Interviewer: Which surface does this minibinder cover on its target, an AbrB family transcriptional regulator from Thermoprotei?

The target: MKYTSILRVDSKGRITIPQIVREALDIYEGKQLLAVADFEKKEILITPITSKTQALYEIKVELKDVPGALASFGEKMKELKLDQLIVKCSSIKRGELAECVSIAEPLDPPSFNPDNVKKALEESGFVYFVSIKQLEPY

The starting binder: GRLRLDDPLERDRVGEFTYSVYRLEDDDGDPVYAVLLYRDGELVAASAFSVRADEWLGPHRRVPAEMFRVMDALHFALR

Predicted complex (target, then binder):
Amino acid sequence: MKYTSILRVDSKGRITIPQIVREALDIYEGKQLLAVADFEKKEILITPITSKTQALYEIKVELKDVPGALASFGEKMKELKLDQLIVKCSSIKRGELAECVSIAEPLDPPSFNPDNVKKALEESGFVYFVSIKQLEPY
Amino acid sequence: GRLRLDDPLERDRVGEFTYSVYRLEDDDGDPVYAVLLYRDGELVAASAFSVRADEWLGPHRRVPAEMFRVMDALHFALR
């Protein structure tokens, strides 16, 4: 089922989510939504999130674009106790370089350490580079 | 998108999940492969691979490690 509407950006850069959409998606005042902008496609994905801890991280990983790398990434993130809520993966240079951007939530916040996660991913043998950023509300 | 429930291209198991693969087309007519992951008959994750863009589309909630195994296998089978 799809709902279509034309939205107008106001002088403060805001848009109004139509009431029918807010009711259908249980979007209420104060509810946090995740916005993911794709500058190449000139699109913005806005989606409700269900977060147990309110601590969300953007984890960008540059990895080998070879068989097994995506599977290994998924297993490693599970081993690190990171619940991946939204993931986008692209081949940047076919056969050599891929990039995955993951919006993740630590399943065990007291044990979560971004520096240790970065190190573990970079030492895994399939990863070239990791960037981790905590996402702040608004 | 519009998902047509024609026969899946592939249906199999991965860990505790079952997955189905469908060949679809985007608005420009280019092939897109949708992967739907189920647990106990309930849809738990979905993603789509765009052949032209060489990328996985569609952020979906709670992407389990098993989904990445299917994505990996499908991605390289299509190359």
């Amino acid at each position: 089922m799809k709902y279509t509407s034309i939205l107008r950006v106001d002088s403060k850069g805001r848009i109004t989510i139509p009431q029918i959409v807010r009711e259908a998606l249980d979007i209420y005042e104060g509810k946090q939504l995740l916005a993911v902008a794709d500058f190449e496609k000139k699109e913005i994905l806005i989606t409700p999130i269900t977060s147990k801890t309110q601590a969300l991280y953007e984890i960008k990983v540059e990895l080998k674009d070879v068989p097994g790398a995506l599977a290994s990434f998924g297993e490693k993130m599970k081993e690190l106790k990171l619940d991946q809520l939204i993931v986008k993966c692209s081949s940047i240079k076919r056969g050599e370089l891929a990039e995955c951007v993951s919006i993740a939530e630590p399943l065990d916040p007291p044990s979560f350490n971004p520096d240790n996660v970065k190190k573990a991913l970079e030492e895994s043998g399939f990863v070239y580079f990791v960037s981790i950023k905590q996402l702040e509300p608004y | 998108g519009r998902l047509r429930l024609d026969d899946p291209l592939e249906r199999d198991r991965v860990g505790e999940f079952t997955y189905s693969v469908y060949r679809l087309e985007d608005d420009d007519g280019d092939p897109v492969y949708a992967v739907l992951l189920y647990r106990d008959g309930e849809l738990v994750a979905a993603s789509a691979f765009s052949v032209r863009a060489d990328e996985w589309l569609g952020p979906h909630r709670r992407v389990p490690a098993e989904m990445f195994r299917v994505m990996d296998a499908l991605h390289f089978a299509l190359r």

Designer: It pairs with the target strand around Cys89 and lays a helix against the target helix running from Ala69 through Lys78. Structures and outcomes alike are computed predictions, not measurements. Each design alters the best binder so far, the reference, and is compared with it.

Interviewer: What about histidine 60 to methionine, arginine 61 to glycine and phenylalanine 68 to isoleucine?

Designer: His60 and Arg61 graze the target, while Phe68 nestles among target Leu70, Phe73, Gly74, Gln84 and Val87. Computed binding goes down. Isoleucine keeps only Leu70 and Gly74, so it may underfill this pocket.

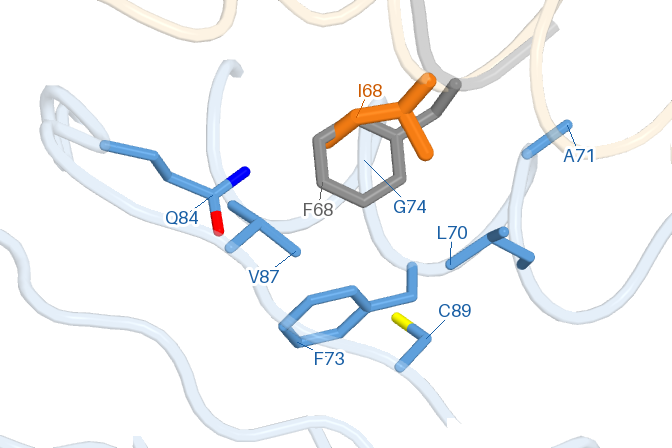
Phenylalanine 68 to isoleucine, old side chain gray and new orange, with target residues including Leu70 and Phe73 in blue. Only one of the repeated predictions is pictured each time, with dashes for its possible hydrogen bonds; the text counts only contacts that most of the models share.

Interviewer: And aspartate 54 to asparagine, alanine 65 to asparagine and glutamate 66 to arginine?

Designer: Asp54 pairs with target Ser91, Ala65 sits against the target helix, and Glu66 skims its Lys78. Predicted affinity falls sharply, and no reliable complex emerges. Crowding at 65 or repulsion from Lys78 could contribute.

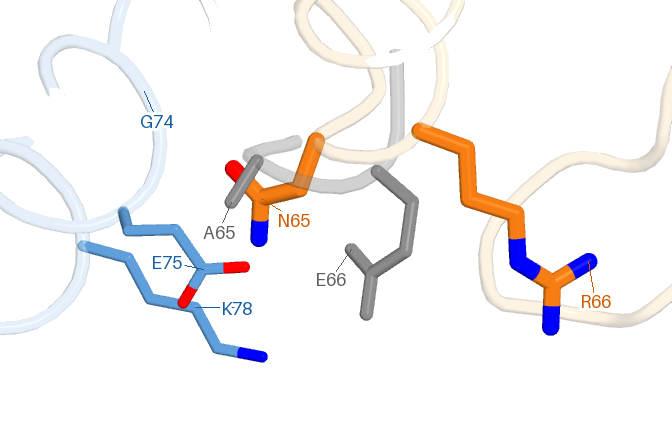
Alanine 65 to asparagine and glutamate 66 to arginine, by target Gly74, Glu75 and Lys78.

Interviewer: Phenylalanine 68 to leucine, with aspartate 72 to serine?

Designer: Phe68 fills the pocket, and Asp72 hydrogen-bonds to the target backbone from Gly68 to Ala71. This is expected to be a much weaker binder. Its placement is uncertain, perhaps because serine cannot replace a carboxylate that caps the start of the target helix.

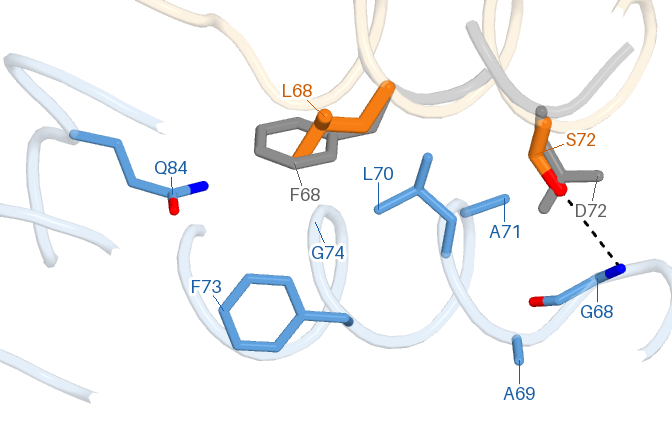
Phenylalanine 68 to leucine and aspartate 72 to serine, near target Gly68, Leu70 and Phe73.

Interviewer: How about arginine 62 to lysine, phenylalanine 68 to leucine and arginine 79 to tyrosine?

Designer: Flanking the pocket residue, Arg62 and Arg79 form salt bridges with target Asp83 and Asp65, respectively. The set is predicted to be harmful. Lysine keeps its bridge, tyrosine hydrogen-bonds instead, and leucine reaches only target Leu70 and Gly74. New contacts elsewhere apparently cannot compensate.

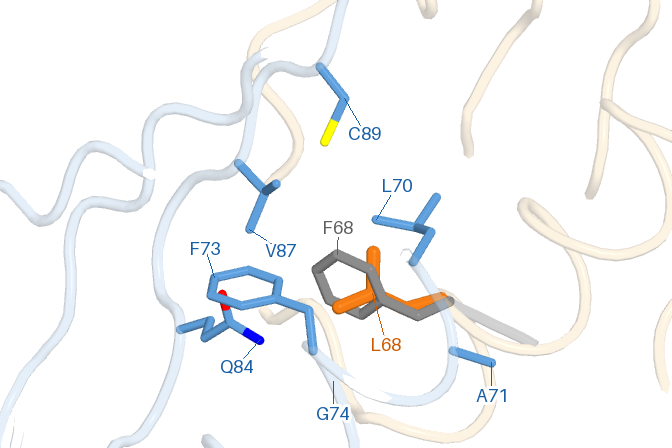
Phenylalanine 68 to leucine, among target Leu70, Phe73 and Val87.

Interviewer: Phenylalanine 68 to tryptophan and arginine 79 to glutamate?

Designer: Phe68 occupies the pocket, and Arg79 contacts target Asp65, Ser91 and Arg94. Predicted affinity falls. Yet tryptophan also reaches target Cys89 and Cys100, and glutamate trades the arginine's bonds for a bridge to Arg94, so the contacts offer no clear explanation.

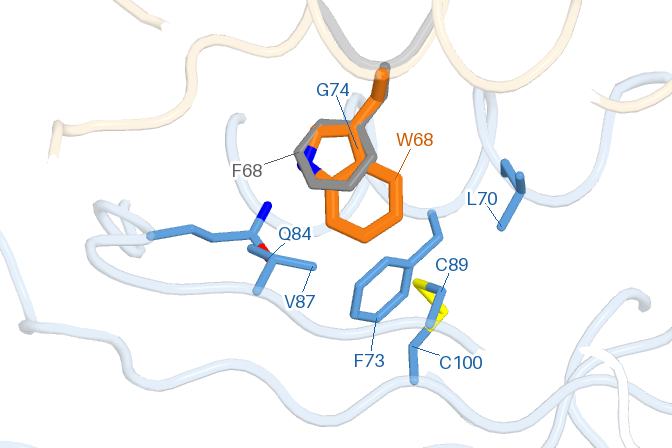
Phenylalanine 68 to tryptophan, with target Phe73, Cys89 and Cys100.

Interviewer: What follows from glycine 1 to aspartate, phenylalanine 68 to threonine and aspartate 72 to glutamine?

Designer: Gly1 brushes target Lys2, and the others supply the pocket ring and helix cap. Computed binding drops steeply, leaving no dependable pose. Disturbing ring and cap together is the likely cause.

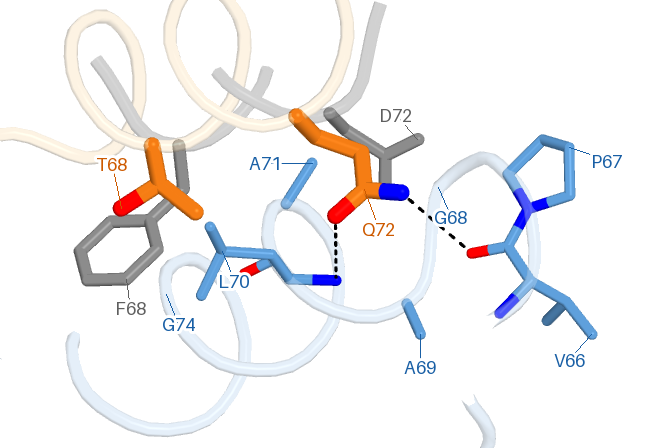
Aspartate 72 to glutamine and phenylalanine 68 to threonine, near target Gly68, Leu70 and Gly74.

Interviewer: Valine 63 to tyrosine, phenylalanine 68 to leucine and phenylalanine 76 to threonine?

Designer: Val63 and Phe68 both touch target Val87, while Phe76 covers target Asp65 to Pro67. The design is predicted to impair binding severely. With the binding mode unresolved, crowding by tyrosine and an underfilled pocket are only possibilities.

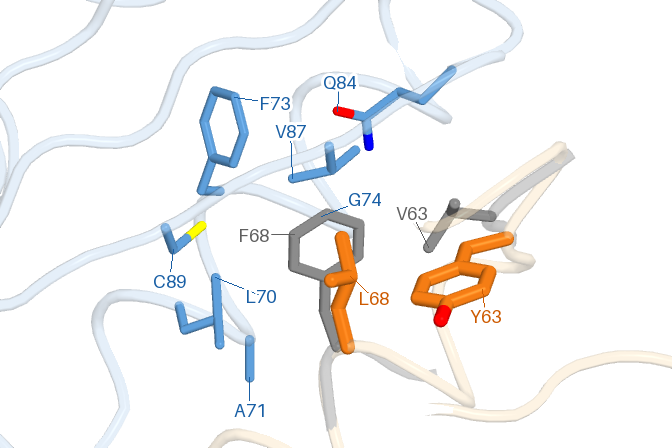
Phenylalanine 68 to leucine and valine 63 to tyrosine, beside target Phe73, Gln84 and Val87.

Interviewer: And alanine 65 to proline with phenylalanine 76 to arginine?

Designer: Ala65 meets target Gly74, Glu75 and Lys78, and Phe76 lies on the target's Pro67 loop. Predicted affinity plunges, and the binder has no settled position. Proline might distort its helix, though arginine could also be responsible.

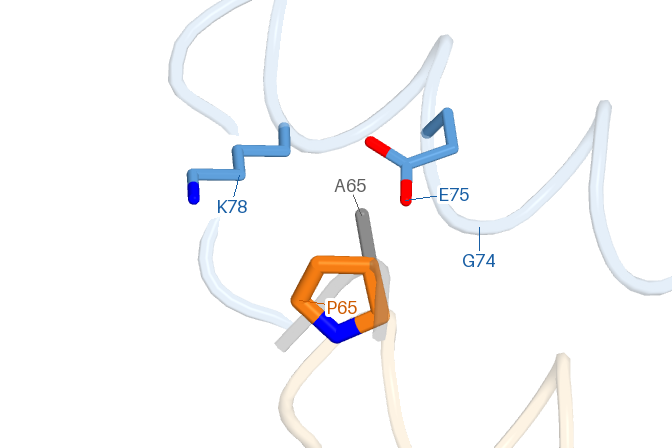
Alanine 65 to proline, facing target Gly74, Glu75 and Lys78.

Interviewer: Glutamate 55 to methionine and alanine 65 to valine?

Designer: Glu55 bridges to target Lys41 and hydrogen-bonds to target Ser90, while Ala65 rests on the target helix. Computed binding goes down. Valine keeps alanine's partners, but methionine loses both polar bonds, plausibly the greater cost.

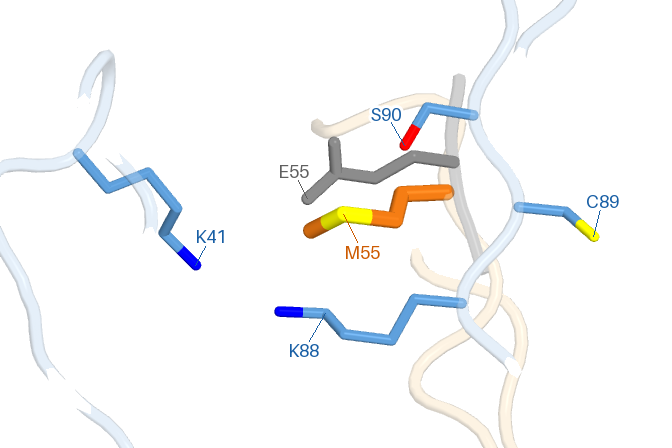
Glutamate 55 to methionine, near target Lys41 and Ser90.

Interviewer: What of arginine 61 to glycine and aspartate 72 to glutamate?

Designer: Arg61 hardly reaches target Leu85, and Asp72 caps the target helix. The pair is predicted to be very harmful, with no trustworthy complex. Glutamate preserves the charge, so length may matter, although glycine could also loosen the binder's loop.

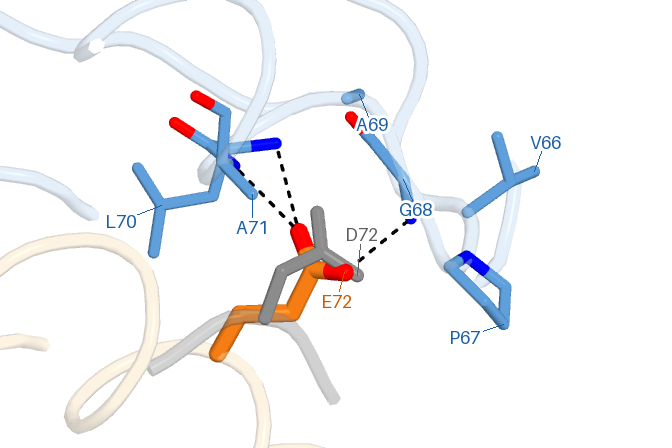
Aspartate 72 to glutamate, beside target Val66 through Ala71.

Interviewer: Phenylalanine 76 to glutamine and arginine 79 to histidine?

Designer: Both original residues contact target Asp65, Arg79 through a salt bridge. This is expected to be a weaker binder. The pose is doubtful, but lost packing and charge pairing would fit.

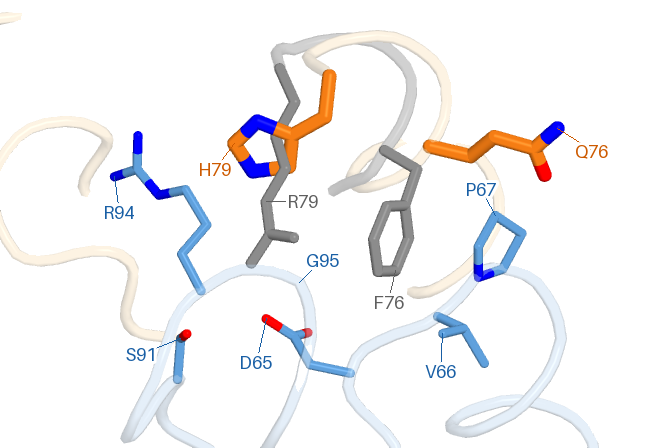
Arginine 79 to histidine and phenylalanine 76 to glutamine, near target Asp65, Pro67 and Arg94.

Interviewer: Serine 47 to methionine and proline 59 to phenylalanine?

Designer: Ser47 has no consistent contact, and Pro59 grazes target Leu45, Ile86 and Val87. Predicted affinity rises greatly, making this the reference. Met47 lies against target Val87, probably extending the hydrophobic interface, while Phe59 finds no lasting partner. Binder Glu55 and Leu57 now touch target Lys88, and Glu66 bridges to target Lys78. Either substitution could be responsible.

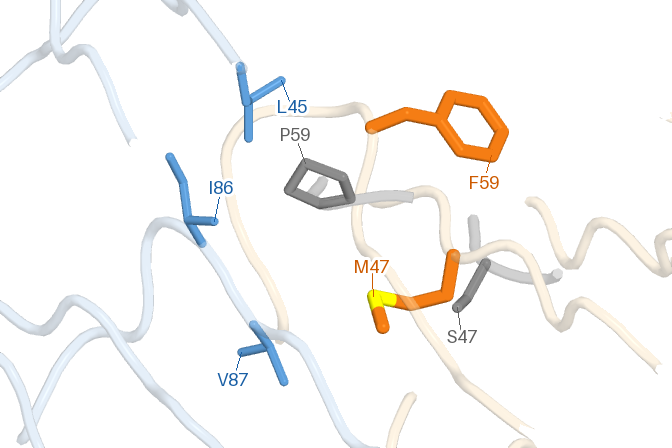
Proline 59 to phenylalanine and serine 47 to methionine, with target Leu45, Ile86 and Val87.

Interviewer: How about valine 63 to glutamine and aspartate 72 to isoleucine?

Designer: Val63 contacts target Gln84 and Val87, and Asp72 provides the cap. Computed binding goes far down, without a credible pose. Isoleucine's side chain cannot accept hydrogen bonds, so the cap is presumably lost.

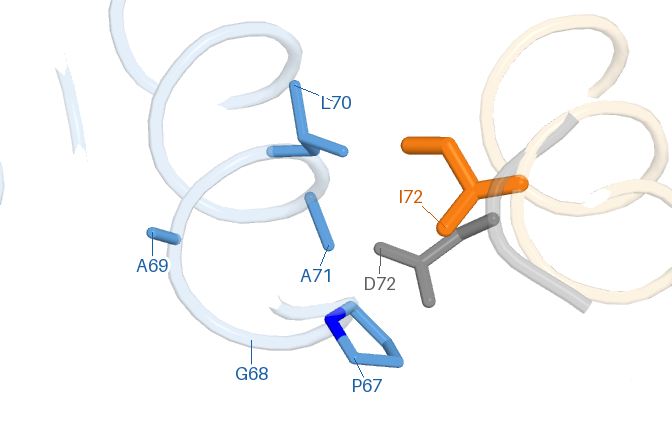
Aspartate 72 to isoleucine, by target Pro67 through Ala71.

Interviewer: Glutamate 55 to aspartate, glutamate 66 to aspartate and methionine 71 to isoleucine?

Designer: The glutamates bridge to target Lys41 and Lys78, and Met71 skims target Leu70. A much weaker binder is expected. Ile71 settles against Leu70, but both bridges vanish, as do contacts from binder Met47, Leu57 and Gly58. The aspartates may be too short.

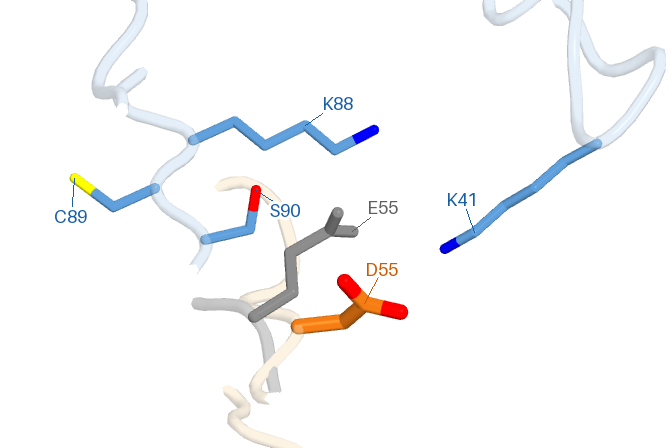
Glutamate 55 to aspartate, near target Lys41, Lys88 and Ser90.

Interviewer: Alanine 53 to aspartate, histidine 75 to glutamine and phenylalanine 76 to threonine?

Designer: Ala53 lacks a stable contact, His75 brushes target Asp65, and Phe76 covers the target's Pro67 loop. The set is predicted to improve binding and becomes the reference. Asp53 bridges to target Lys41, and binder Asp27 to target Lys2. Gln75 stays marginal and Thr76 keeps only Pro67, so the charge pairs may explain the gain.

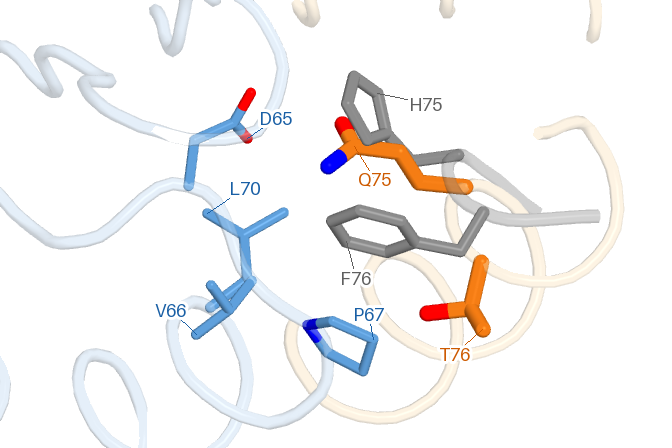
Phenylalanine 76 to threonine and histidine 75 to glutamine, beside target Asp65, Pro67 and Leu70.

Interviewer: And aspartate 27 to tyrosine, methionine 71 to aspartate and threonine 76 to phenylalanine?

Designer: Asp27 pairs with target Lys2, Met71 grazes target Leu70, and Thr76 touches target Pro67. Predicted affinity falls steeply. Phenylalanine regains its loop contacts, but the Lys2 bridge goes, along with contacts from binder Met47 and Arg62. A charge beside hydrophobic Leu70 may also be costly.

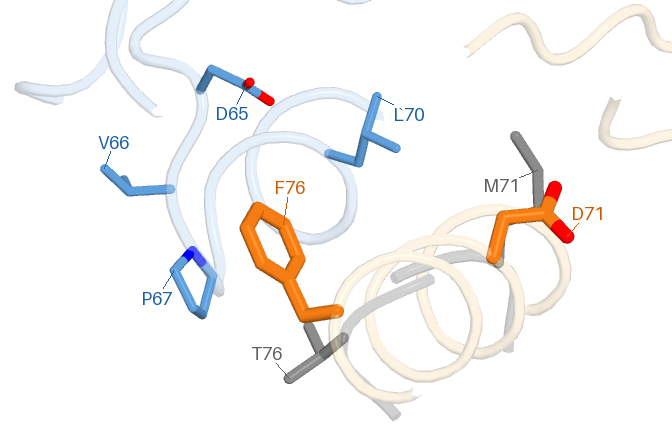
Threonine 76 to phenylalanine and methionine 71 to aspartate, near target Pro67 and Leu70.

Interviewer: Arginine 52 to aspartate, glutamate 55 to arginine and aspartate 72 to asparagine?

Designer: Arg52 has no regular partner, Glu55 bridges to target Lys41 and Lys88, and Asp72 forms the cap. This is predicted to be strongly harmful. Arg55 pairs with target Asp38 but sits near Lys41, and Asn72 hydrogen-bonds only to target Gly68. Repulsion and an incomplete cap are plausible causes.

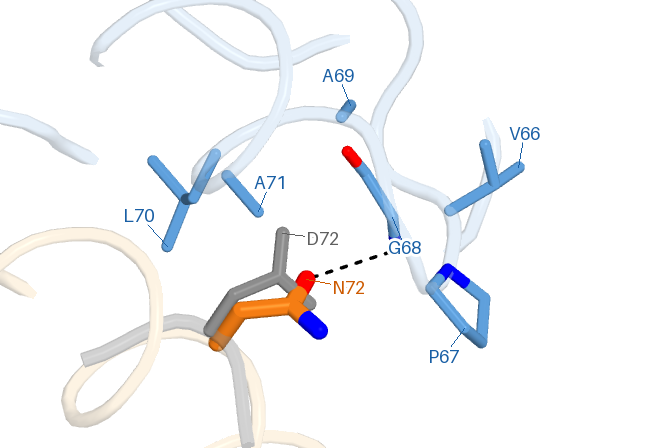
Aspartate 72 to asparagine, beside target Val66 through Ala71.

Interviewer: Which design comes out best overall?

Designer: The one combining serine 47 to methionine, alanine 53 to aspartate, proline 59 to phenylalanine, histidine 75 to glutamine and phenylalanine 76 to threonine. It is expected to be a much stronger binder than the start, and its interface is confidently modelled.

Its sequence: GRLRLDDPLERDRVGEFTYSVYRLEDDDGDPVYAVLLYRDGELVAAMAFSVRDDEWLGFHRRVPAEMFRVMDALQTALR

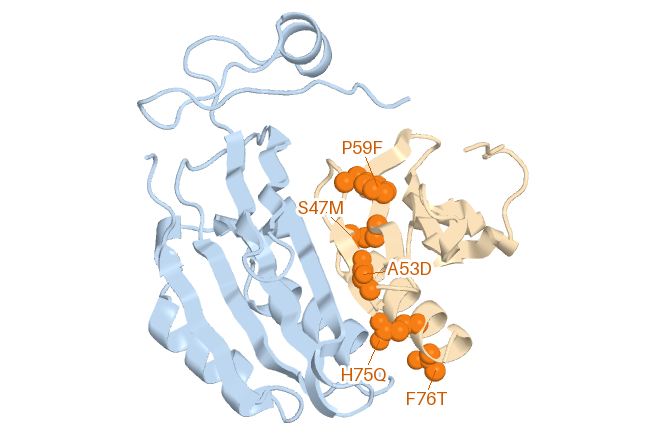
The whole final complex, target pale blue and binder pale orange, with side chains that differ from the start as orange spheres.

Interviewer: So what does this target want from a binder?

Designer: The substitutions come in groups, so individual roles are inferences. On the binder's helix, the predictions favor aspartate at 72, whose short, charged side chain suits the exposed amides at the start of the target helix. They also favor phenylalanine at 68 in the largely hydrophobic pocket and a small alanine at 65 against target Gly74. Position 76 can accommodate threonine.

Along the target strand, they favor backbone pairing by binder residues 54 to 58, with nonpolar Met47 and Val63 against target Val87. Around that core, they favor complementary charges: Asp53 and Glu55 for target Lys41, Glu66 for target Lys78, Asp27 for target Lys2, and Arg62 and Arg79 for target Asp83 and Asp65.

They disfavor designs that resize the ring at 68, shorten the glutamates, put a charge at 71 or replace Asp72, even with a close relative.